Q: What is the target?

A: A DUF3247 family protein from Pseudoxanthomonas composti, possibly just one domain of it. The binder is a nanobody, numbered sequentially along its chain. Structures and outcomes alike are computed, not measured.

Q: Here are the sequences.

Target: MTKVTNHTATDPASVEQLRALQLELDAEGKFEFHMRDQTVFKGTVVERPAVVLGVDGDGQEGFNGLVRVDAEDGQSRLIKLEDITRVVRLGSA

Starting binder: DVQLVESGGGLVQPGGSLRLSCAASESIFSGYGMAWYRQGPGEQRELVAVITSDGRTHYADSVKGRFTISRDNAKNMVYLLMSNLRPEDTAVYYCNRLLGDPWGQGTQVTVSS

Backbone model:
Amino acid sequence: MTKVTNHTATDPASVEQLRALQLELDAEGKFEFHMRDQTVFKGTVVERPAVVLGVDGDGQEGFNGLVRVDAEDGQSRLIKLEDITRVVRLGSA
Amino acid sequence: DVQLVESGGGLVQPGGSLRLSCAASESIFSGYGMAWYRQGPGEQRELVAVITSDGRTHYADSVKGRFTISRDNAKNMVYLLMSNLRPEDTAVYYCNRLLGDPWGQGTQVTVSS
């Protein structure tokens, strides 16, 4: 089963980073997210992201992931893992 | 500026133990998940162990039960305790934060009689 996405991880190093990020972004974790477009925001992970096989706009197969974040500004955001350049845990209770 | 320094490698006999250390700058370390990787001769770099920013750990099947990753947040250090070493563990070992880029020089581990 194939899902078309804008960005997919196709090499082993990129896939390993997506899986490691999946481990880091546990449910209820609070993080500062740094995005490829240079936006920075804080939010809480709703549920640990899944890393799934997808197909990009050029038809190339690869892995991708989405994480839902309840941002501090009150917005729920659905973020592609490949668009994240840095995550910093802000701690928890 | 050097941001990651791996150390503790060396020559060891099969069945031996080594403890690798990774000194990281606070900007690389604080709040980040960290990992050890290794690259053997003619092989691609592979993930060995992960420790999240809050201390949860996961291991590659090939090292589970023999290797232990740990972190000291006060000193910005990551460690890899390697026990019961085998010739196939021979590699250059690297540490990095998740999504990190650049890499340090690594530290060579050679397991040979």

Where is the site?

A: It spans the target's helical stretch from Glu16 to Glu24, loop residues Asp26 and Ile84, and the strand from Thr85 to Arg89. Each round makes substitutions in the best design so far and is compared with it.

Q: Does lysine in place of Ser53 raise, lower or preserve predicted binding?

A: It lowers it sharply. This CDR2 serine hydrogen-bonds to target Glu24 and Arg89, and lysine leaves no reliable pose. A long, positive side chain probably fits poorly beside Arg89.

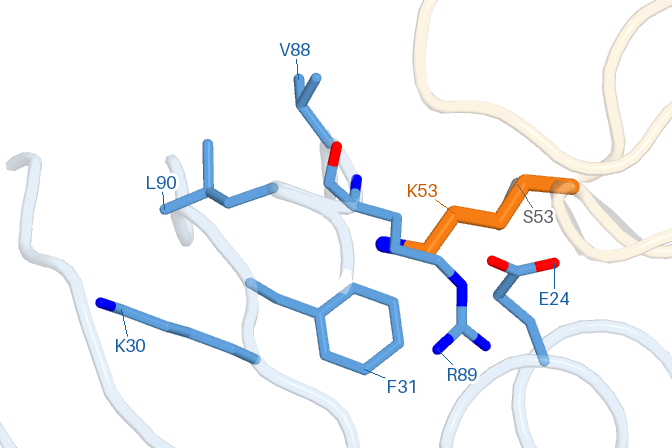
Lysine in place of Ser53, overlaid on the earlier pose near target Glu24 and Arg89, with the old side chain gray, the new orange and target residues blue. In every panel, a dashed line is a polar contact in that particular model; the text counts only contacts that most of the models share.

Q: Estimate how glutamate in place of Thr52 affects binding.

A: It likely impairs it severely. Thr52, in CDR2, rests against target Leu23 and Glu24. The variant finds no settled placement, perhaps because it is longer and brings acid beside acid.

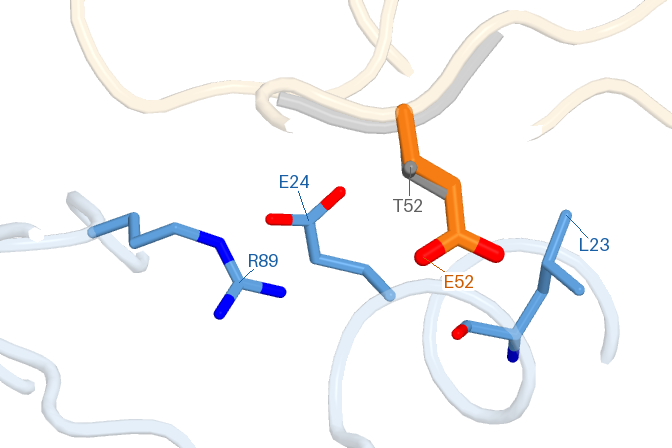
Glutamate in place of Thr52, overlaid on the earlier pose by target Leu23 and Glu24.

Q: How would you classify tryptophan in place of Thr52?

A: Strongly detrimental to predicted affinity. No dependable complex emerges, suggesting too little room for a large ring against target Leu23 and Glu24.

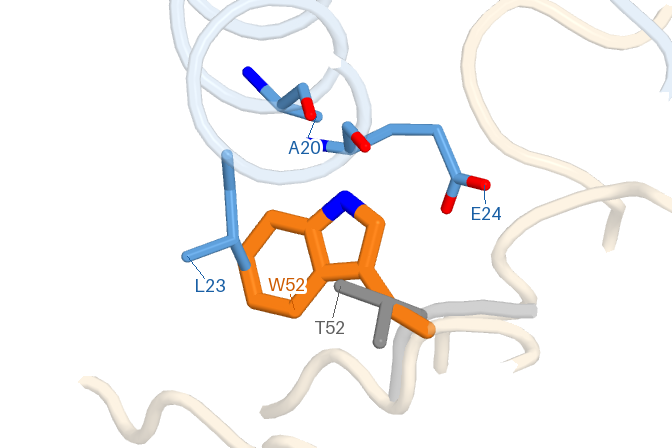
Tryptophan in place of Thr52, overlaid on the earlier pose by target Ala20, Leu23 and Glu24.

Q: If I introduce serine in place of Thr52, aspartate in place of Ser53 and glutamine in place of Leu99, does binding go down?

A: Yes, predicted binding drops steeply, and the pose becomes uncertain. Besides altering both CDR2 contacts, this puts a polar group where CDR3's Leu99 nestles against target Gln17, Leu21, Ile84 and Thr85. No single substitution can be blamed.

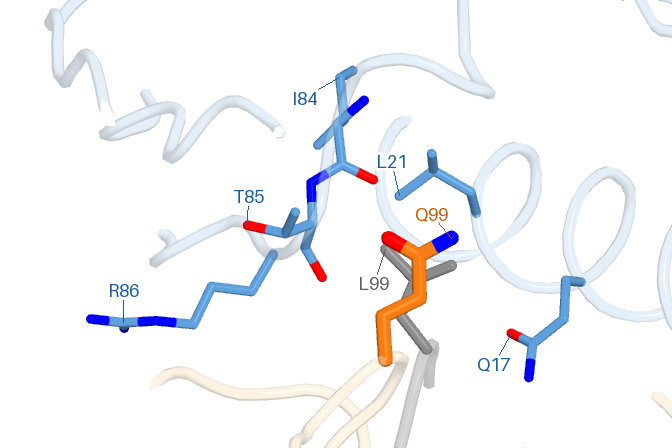
Glutamine in place of Leu99, with target Gln17, Leu21, Ile84 and Thr85.

Q: What does phenylalanine in place of Tyr32 do to predicted binding?

A: It roughly preserves it. Both rings lie against target Arg86, Val87 and Val88, so the hydroxyl of this CDR1 tyrosine seems dispensable. The starting design stays.

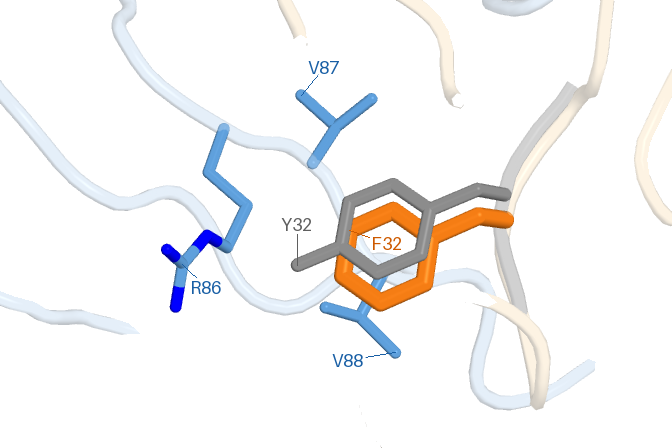
Phenylalanine in place of Tyr32, with target Arg86, Val87 and Val88.

Q: What is your estimate for methionine in place of Leu99?

A: It likely impairs binding, and its placement is unreliable. Methionine is also hydrophobic, so the patch around target Leu21 and Ile84 may prefer leucine's branched shape.

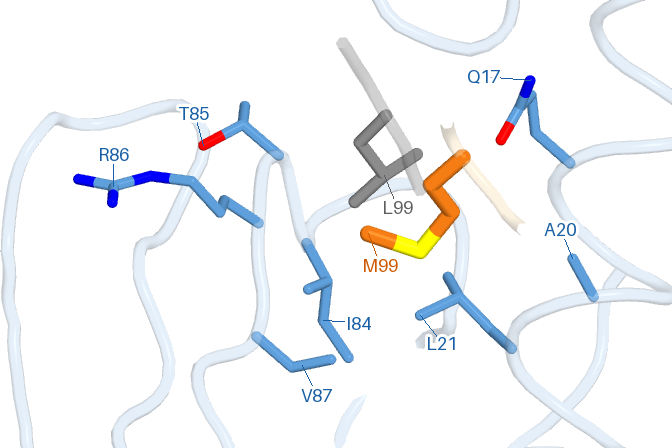
Methionine in place of Leu99, with target Gln17, Leu21 and Ile84.

Q: Is leucine in place of Arg97 enhancing, neutral or detrimental?

A: Strongly enhancing for predicted affinity, and it is carried forward. CDR3's Arg97 presses against target Arg86, positive against positive, while leucine makes no consistent contact. Relief of repulsion may explain the gain, though other contacts shift too: binder Arg56 gains a hydrogen bond to the backbone of target Asp26, and binder Ser53 loses one to target Arg89.

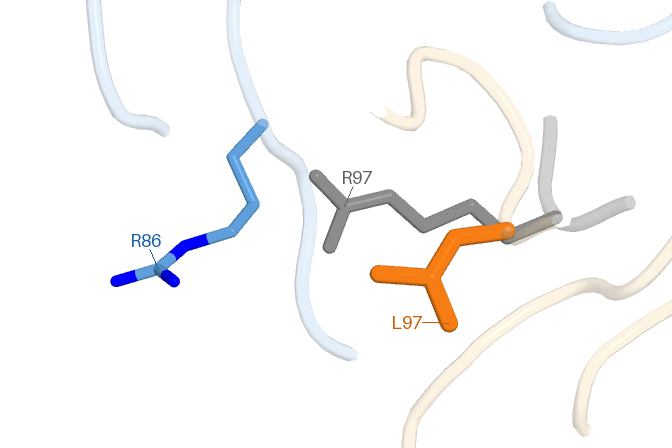
Leucine in place of Arg97, with target Arg86.

Q: With leucine in place of Tyr32, threonine in place of Ser53 and serine in place of Leu98, does binding go down?

A: Yes, it is predicted to fall a long way, with no credible pose. The ring against target Arg86 and Val88 goes, position 53 gains bulk, and CDR3 loses the leucine covering target Ala20 and Glu24. Their effects cannot be separated.

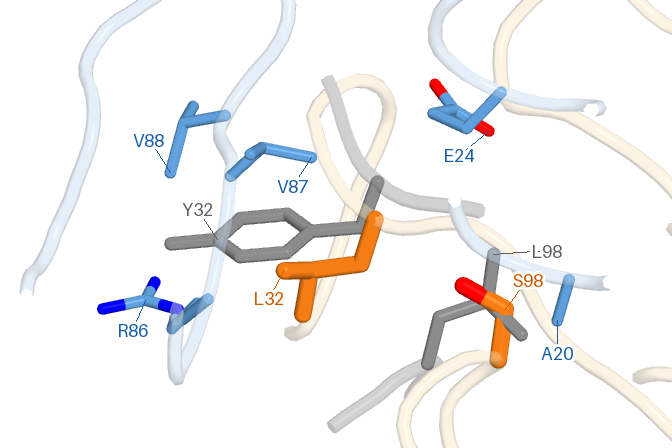
Serine in place of Leu98 and leucine in place of Tyr32, with target Ala20, Glu24, Arg86 and Val88.

Q: Indicate what glutamate in place of Ser53 does to binding.

A: It lowers predicted binding sharply and leaves the pose unresolved. Both charges now fare badly here, suggesting that the space by target Glu24 and Arg89 suits a small hydrogen-bonding group.

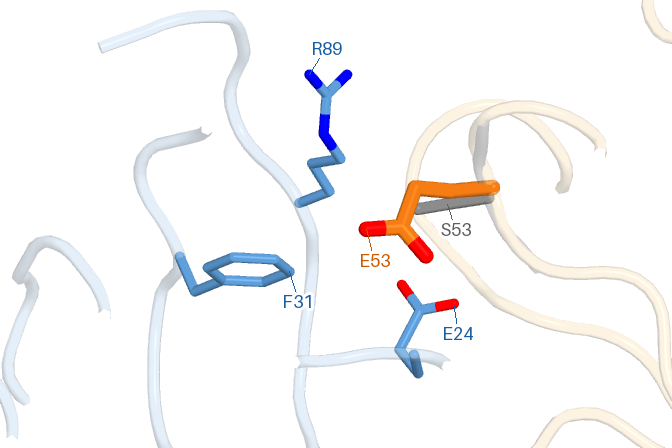
Glutamate in place of Ser53, overlaid on the earlier pose by target Glu24 and Arg89.

Q: Does tyrosine in place of Arg56 improve, impair or maintain binding?

A: It likely impairs it. This CDR2 arginine hydrogen-bonds to the backbone of target Leu23 and Asp26, whereas tyrosine only grazes Leu23. Binder Asp54 also ends up near target Asp26, a possible repulsion.

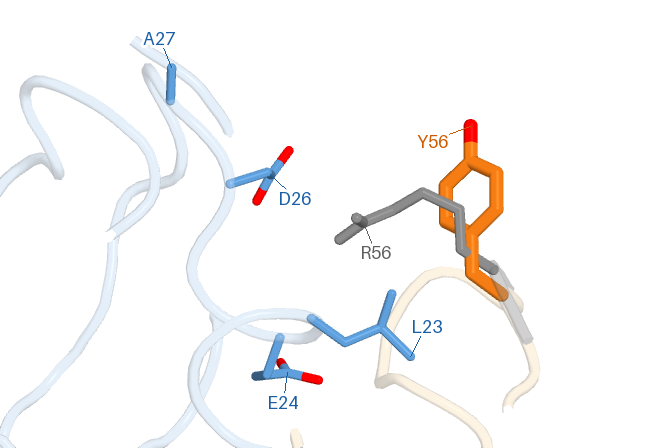
Tyrosine in place of Arg56, with target Leu23 and Asp26.

Q: Classify the effect of histidine in place of Leu98.

A: Detrimental to predicted affinity. Leucine's contact with target Ala20 and Glu24 gives way to a faint touch on Gln17. The binder's framework gains contacts while CDR2 loses some, suggesting a shifted fit.

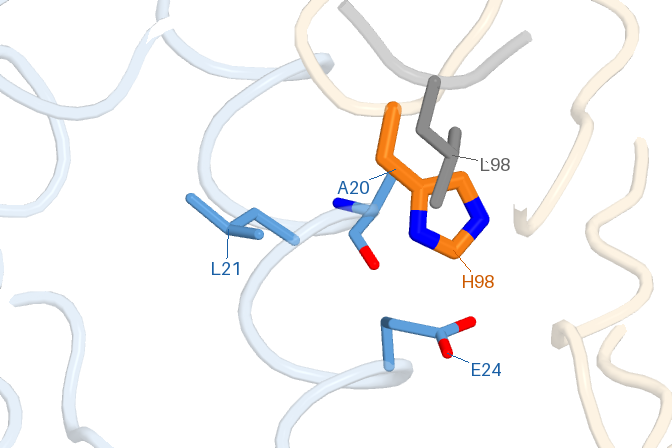
Histidine in place of Leu98, with target Ala20, Leu21 and Glu24.

Q: If I introduce alanine in place of Thr52, does binding go down?

A: Yes, it is expected to drop. Alanine still meets target Leu23 but loses Glu24, so it is probably too small to fill the space.

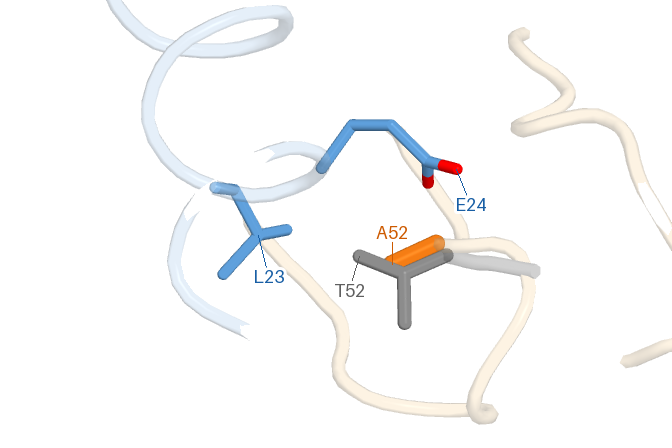
Alanine in place of Thr52, with target Leu23 and Glu24.

Q: Does tyrosine in place of Leu98 raise, lower or preserve binding?

A: It lowers predicted binding. The ring meets target Leu21 instead of Ala20 and Glu24, and binder Leu99 loses target Ile84. Like histidine, it seems the wrong shape for leucine's spot on the helix.

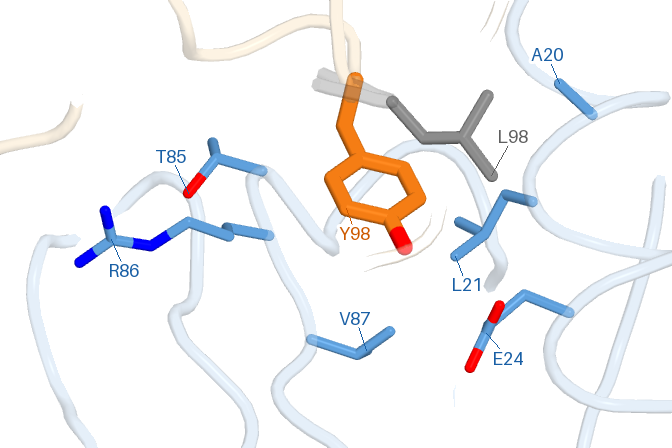
Tyrosine in place of Leu98, with target Ala20, Leu21 and Glu24.

Q: Estimate the effect of asparagine in place of Thr52.

A: It likely impairs binding severely, with no trustworthy pose. Even a similarly sized residue fares badly, so threonine's compact branching may be what suits target Leu23 and Glu24.

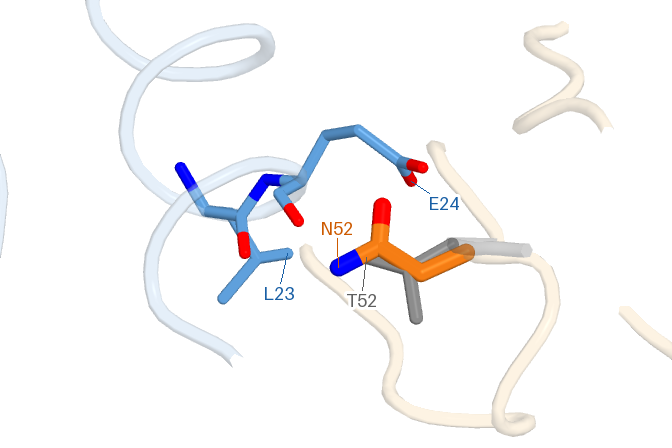
Asparagine in place of Thr52, overlaid on the earlier pose by target Leu23 and Glu24.

Q: Is histidine in place of Tyr32 enhancing, neutral or detrimental?

A: About neutral for predicted affinity. It keeps the contact with target Arg86 and Val88 and adds a hydrogen bond to Arg86, without evident benefit. The Leu97 design remains the best so far.

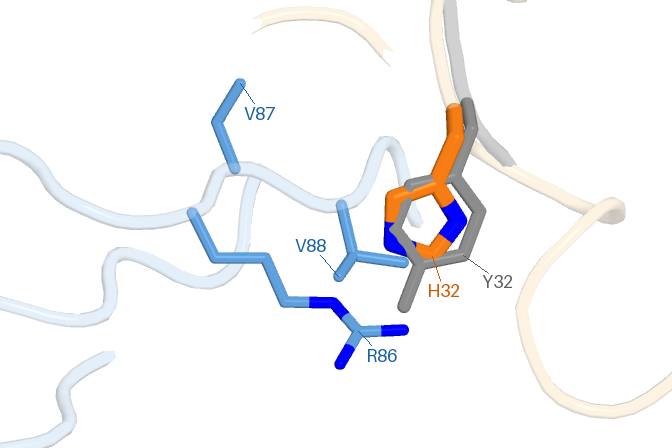
Histidine in place of Tyr32, with target Arg86, Val87 and Val88.

Q: With methionine in place of Gly33, tyrosine in place of Arg56 and histidine in place of Leu98, does binding go down?

A: Yes, predicted binding drops steeply, and no clear pose forms. The last two are each unfavorable alone. CDR1's Gly33 just brushes target Glu24, so methionine might crowd it, but its share is unknown.

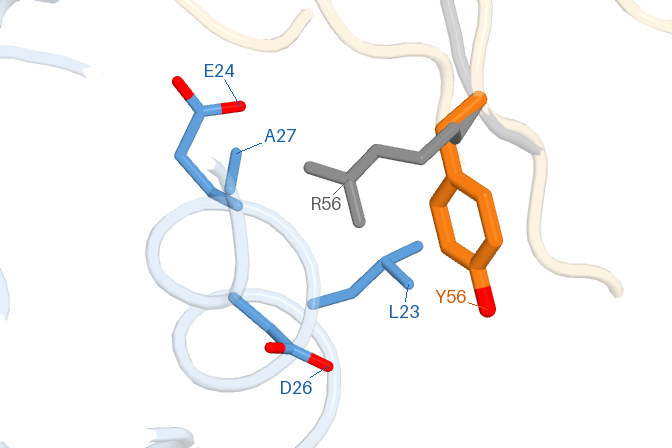
Tyrosine in place of Arg56, overlaid on the earlier pose by target Leu23 and Asp26.

Q: Indicate what arginine in place of His58 does to binding.

A: It raises predicted binding and is carried forward. CDR2's His58 scarcely reaches target Leu23, whereas arginine forms a salt bridge with target Glu16 and lies against Arg19. That seems to outweigh both Arg19's like charge and the loss of binder Leu47's contact with Glu16.

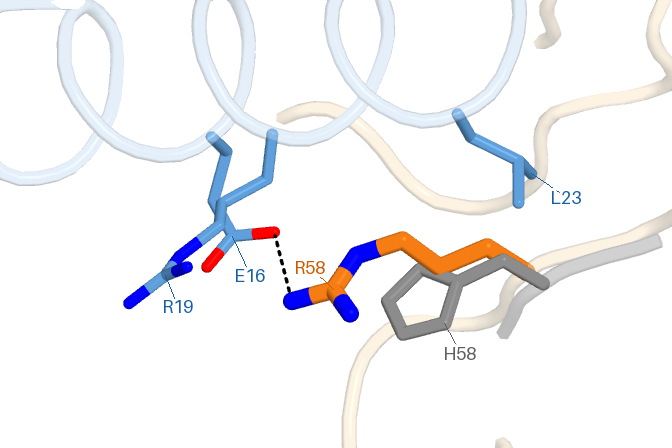
Arginine in place of His58, with target Glu16, Arg19 and Leu23.

Q: What is your estimate for histidine in place of Tyr32, serine in place of Asp54 and arginine in place of Leu97?

A: Together they likely improve binding, and all are kept. His32 hydrogen-bonds to target Arg86. In CDR2, Asp54 only skims target Ala27, while serine hydrogen-bonds to Asp26. Binder Arg56 trades its backbone bonds for a salt bridge with that aspartate, and binder Ser53 regains its bond to target Arg89.

Removing an acid near target Asp26 may help, but no substitution can take the credit alone. Arg97 again sits against target Arg86, and the contacts do not explain why that pairing is now tolerated.

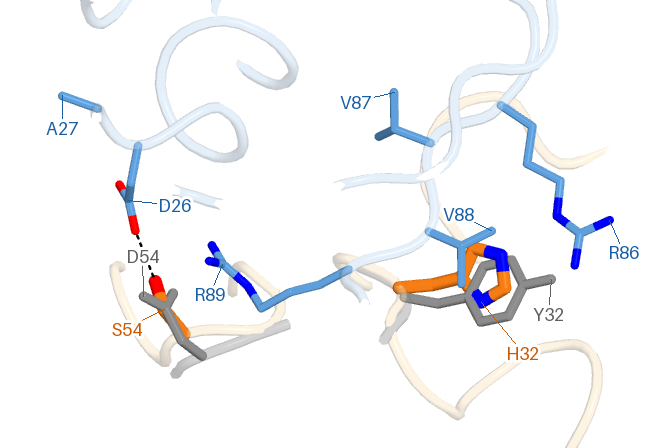
Histidine in place of Tyr32 and serine in place of Asp54, with target Asp26, Ala27 and Arg86.

Q: Which design is best overall?

A: That last one, which differs from the start by His32, Ser54 and Arg58. It is predicted to bind far better than the start, with a confidently modelled interface.

Final binder: DVQLVESGGGLVQPGGSLRLSCAASESIFSGHGMAWYRQGPGEQRELVAVITSSGRTRYADSVKGRFTISRDNAKNMVYLLMSNLRPEDTAVYYCNRLLGDPWGQGTQVTVSS

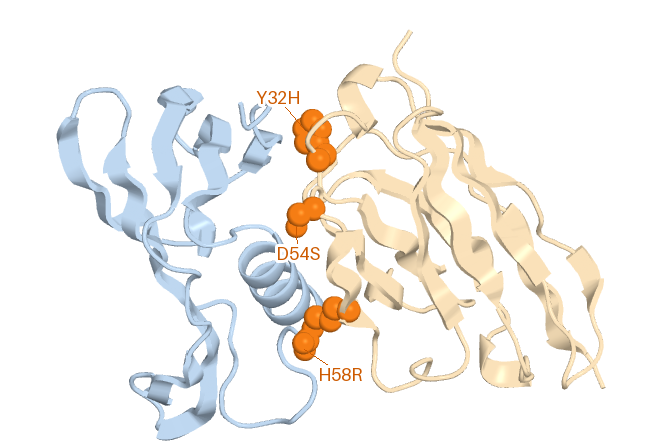
The final complex, with the target pale blue, the binder pale orange and side chains that differ from the start as orange spheres.

Q: What does this target want from a binder?

A: The predictions favor a close fit along its helix: Thr52 against target Leu23 and Glu24, a small Ser53 bonding to target Glu24 and Arg89, Leu98 over target Ala20, and Leu99 by target Leu21 and Ile84. On the strand, binder Gly31 bonds backbone to backbone with target Arg89, and position 32 accepts any of the rings tried.

At the edges, they favor arginine at 56 for target Asp26 and at 58 near target Glu16 and Arg19, although the Glu16 salt bridge is absent from the final model. Serine at 54 has support only in combination. Leucine beats arginine at 97 when changed alone, yet the best design carries arginine.

They argue against replacing Thr52, long charged side chains at 53, tyrosine at 56, rings at 98 and methionine at 99.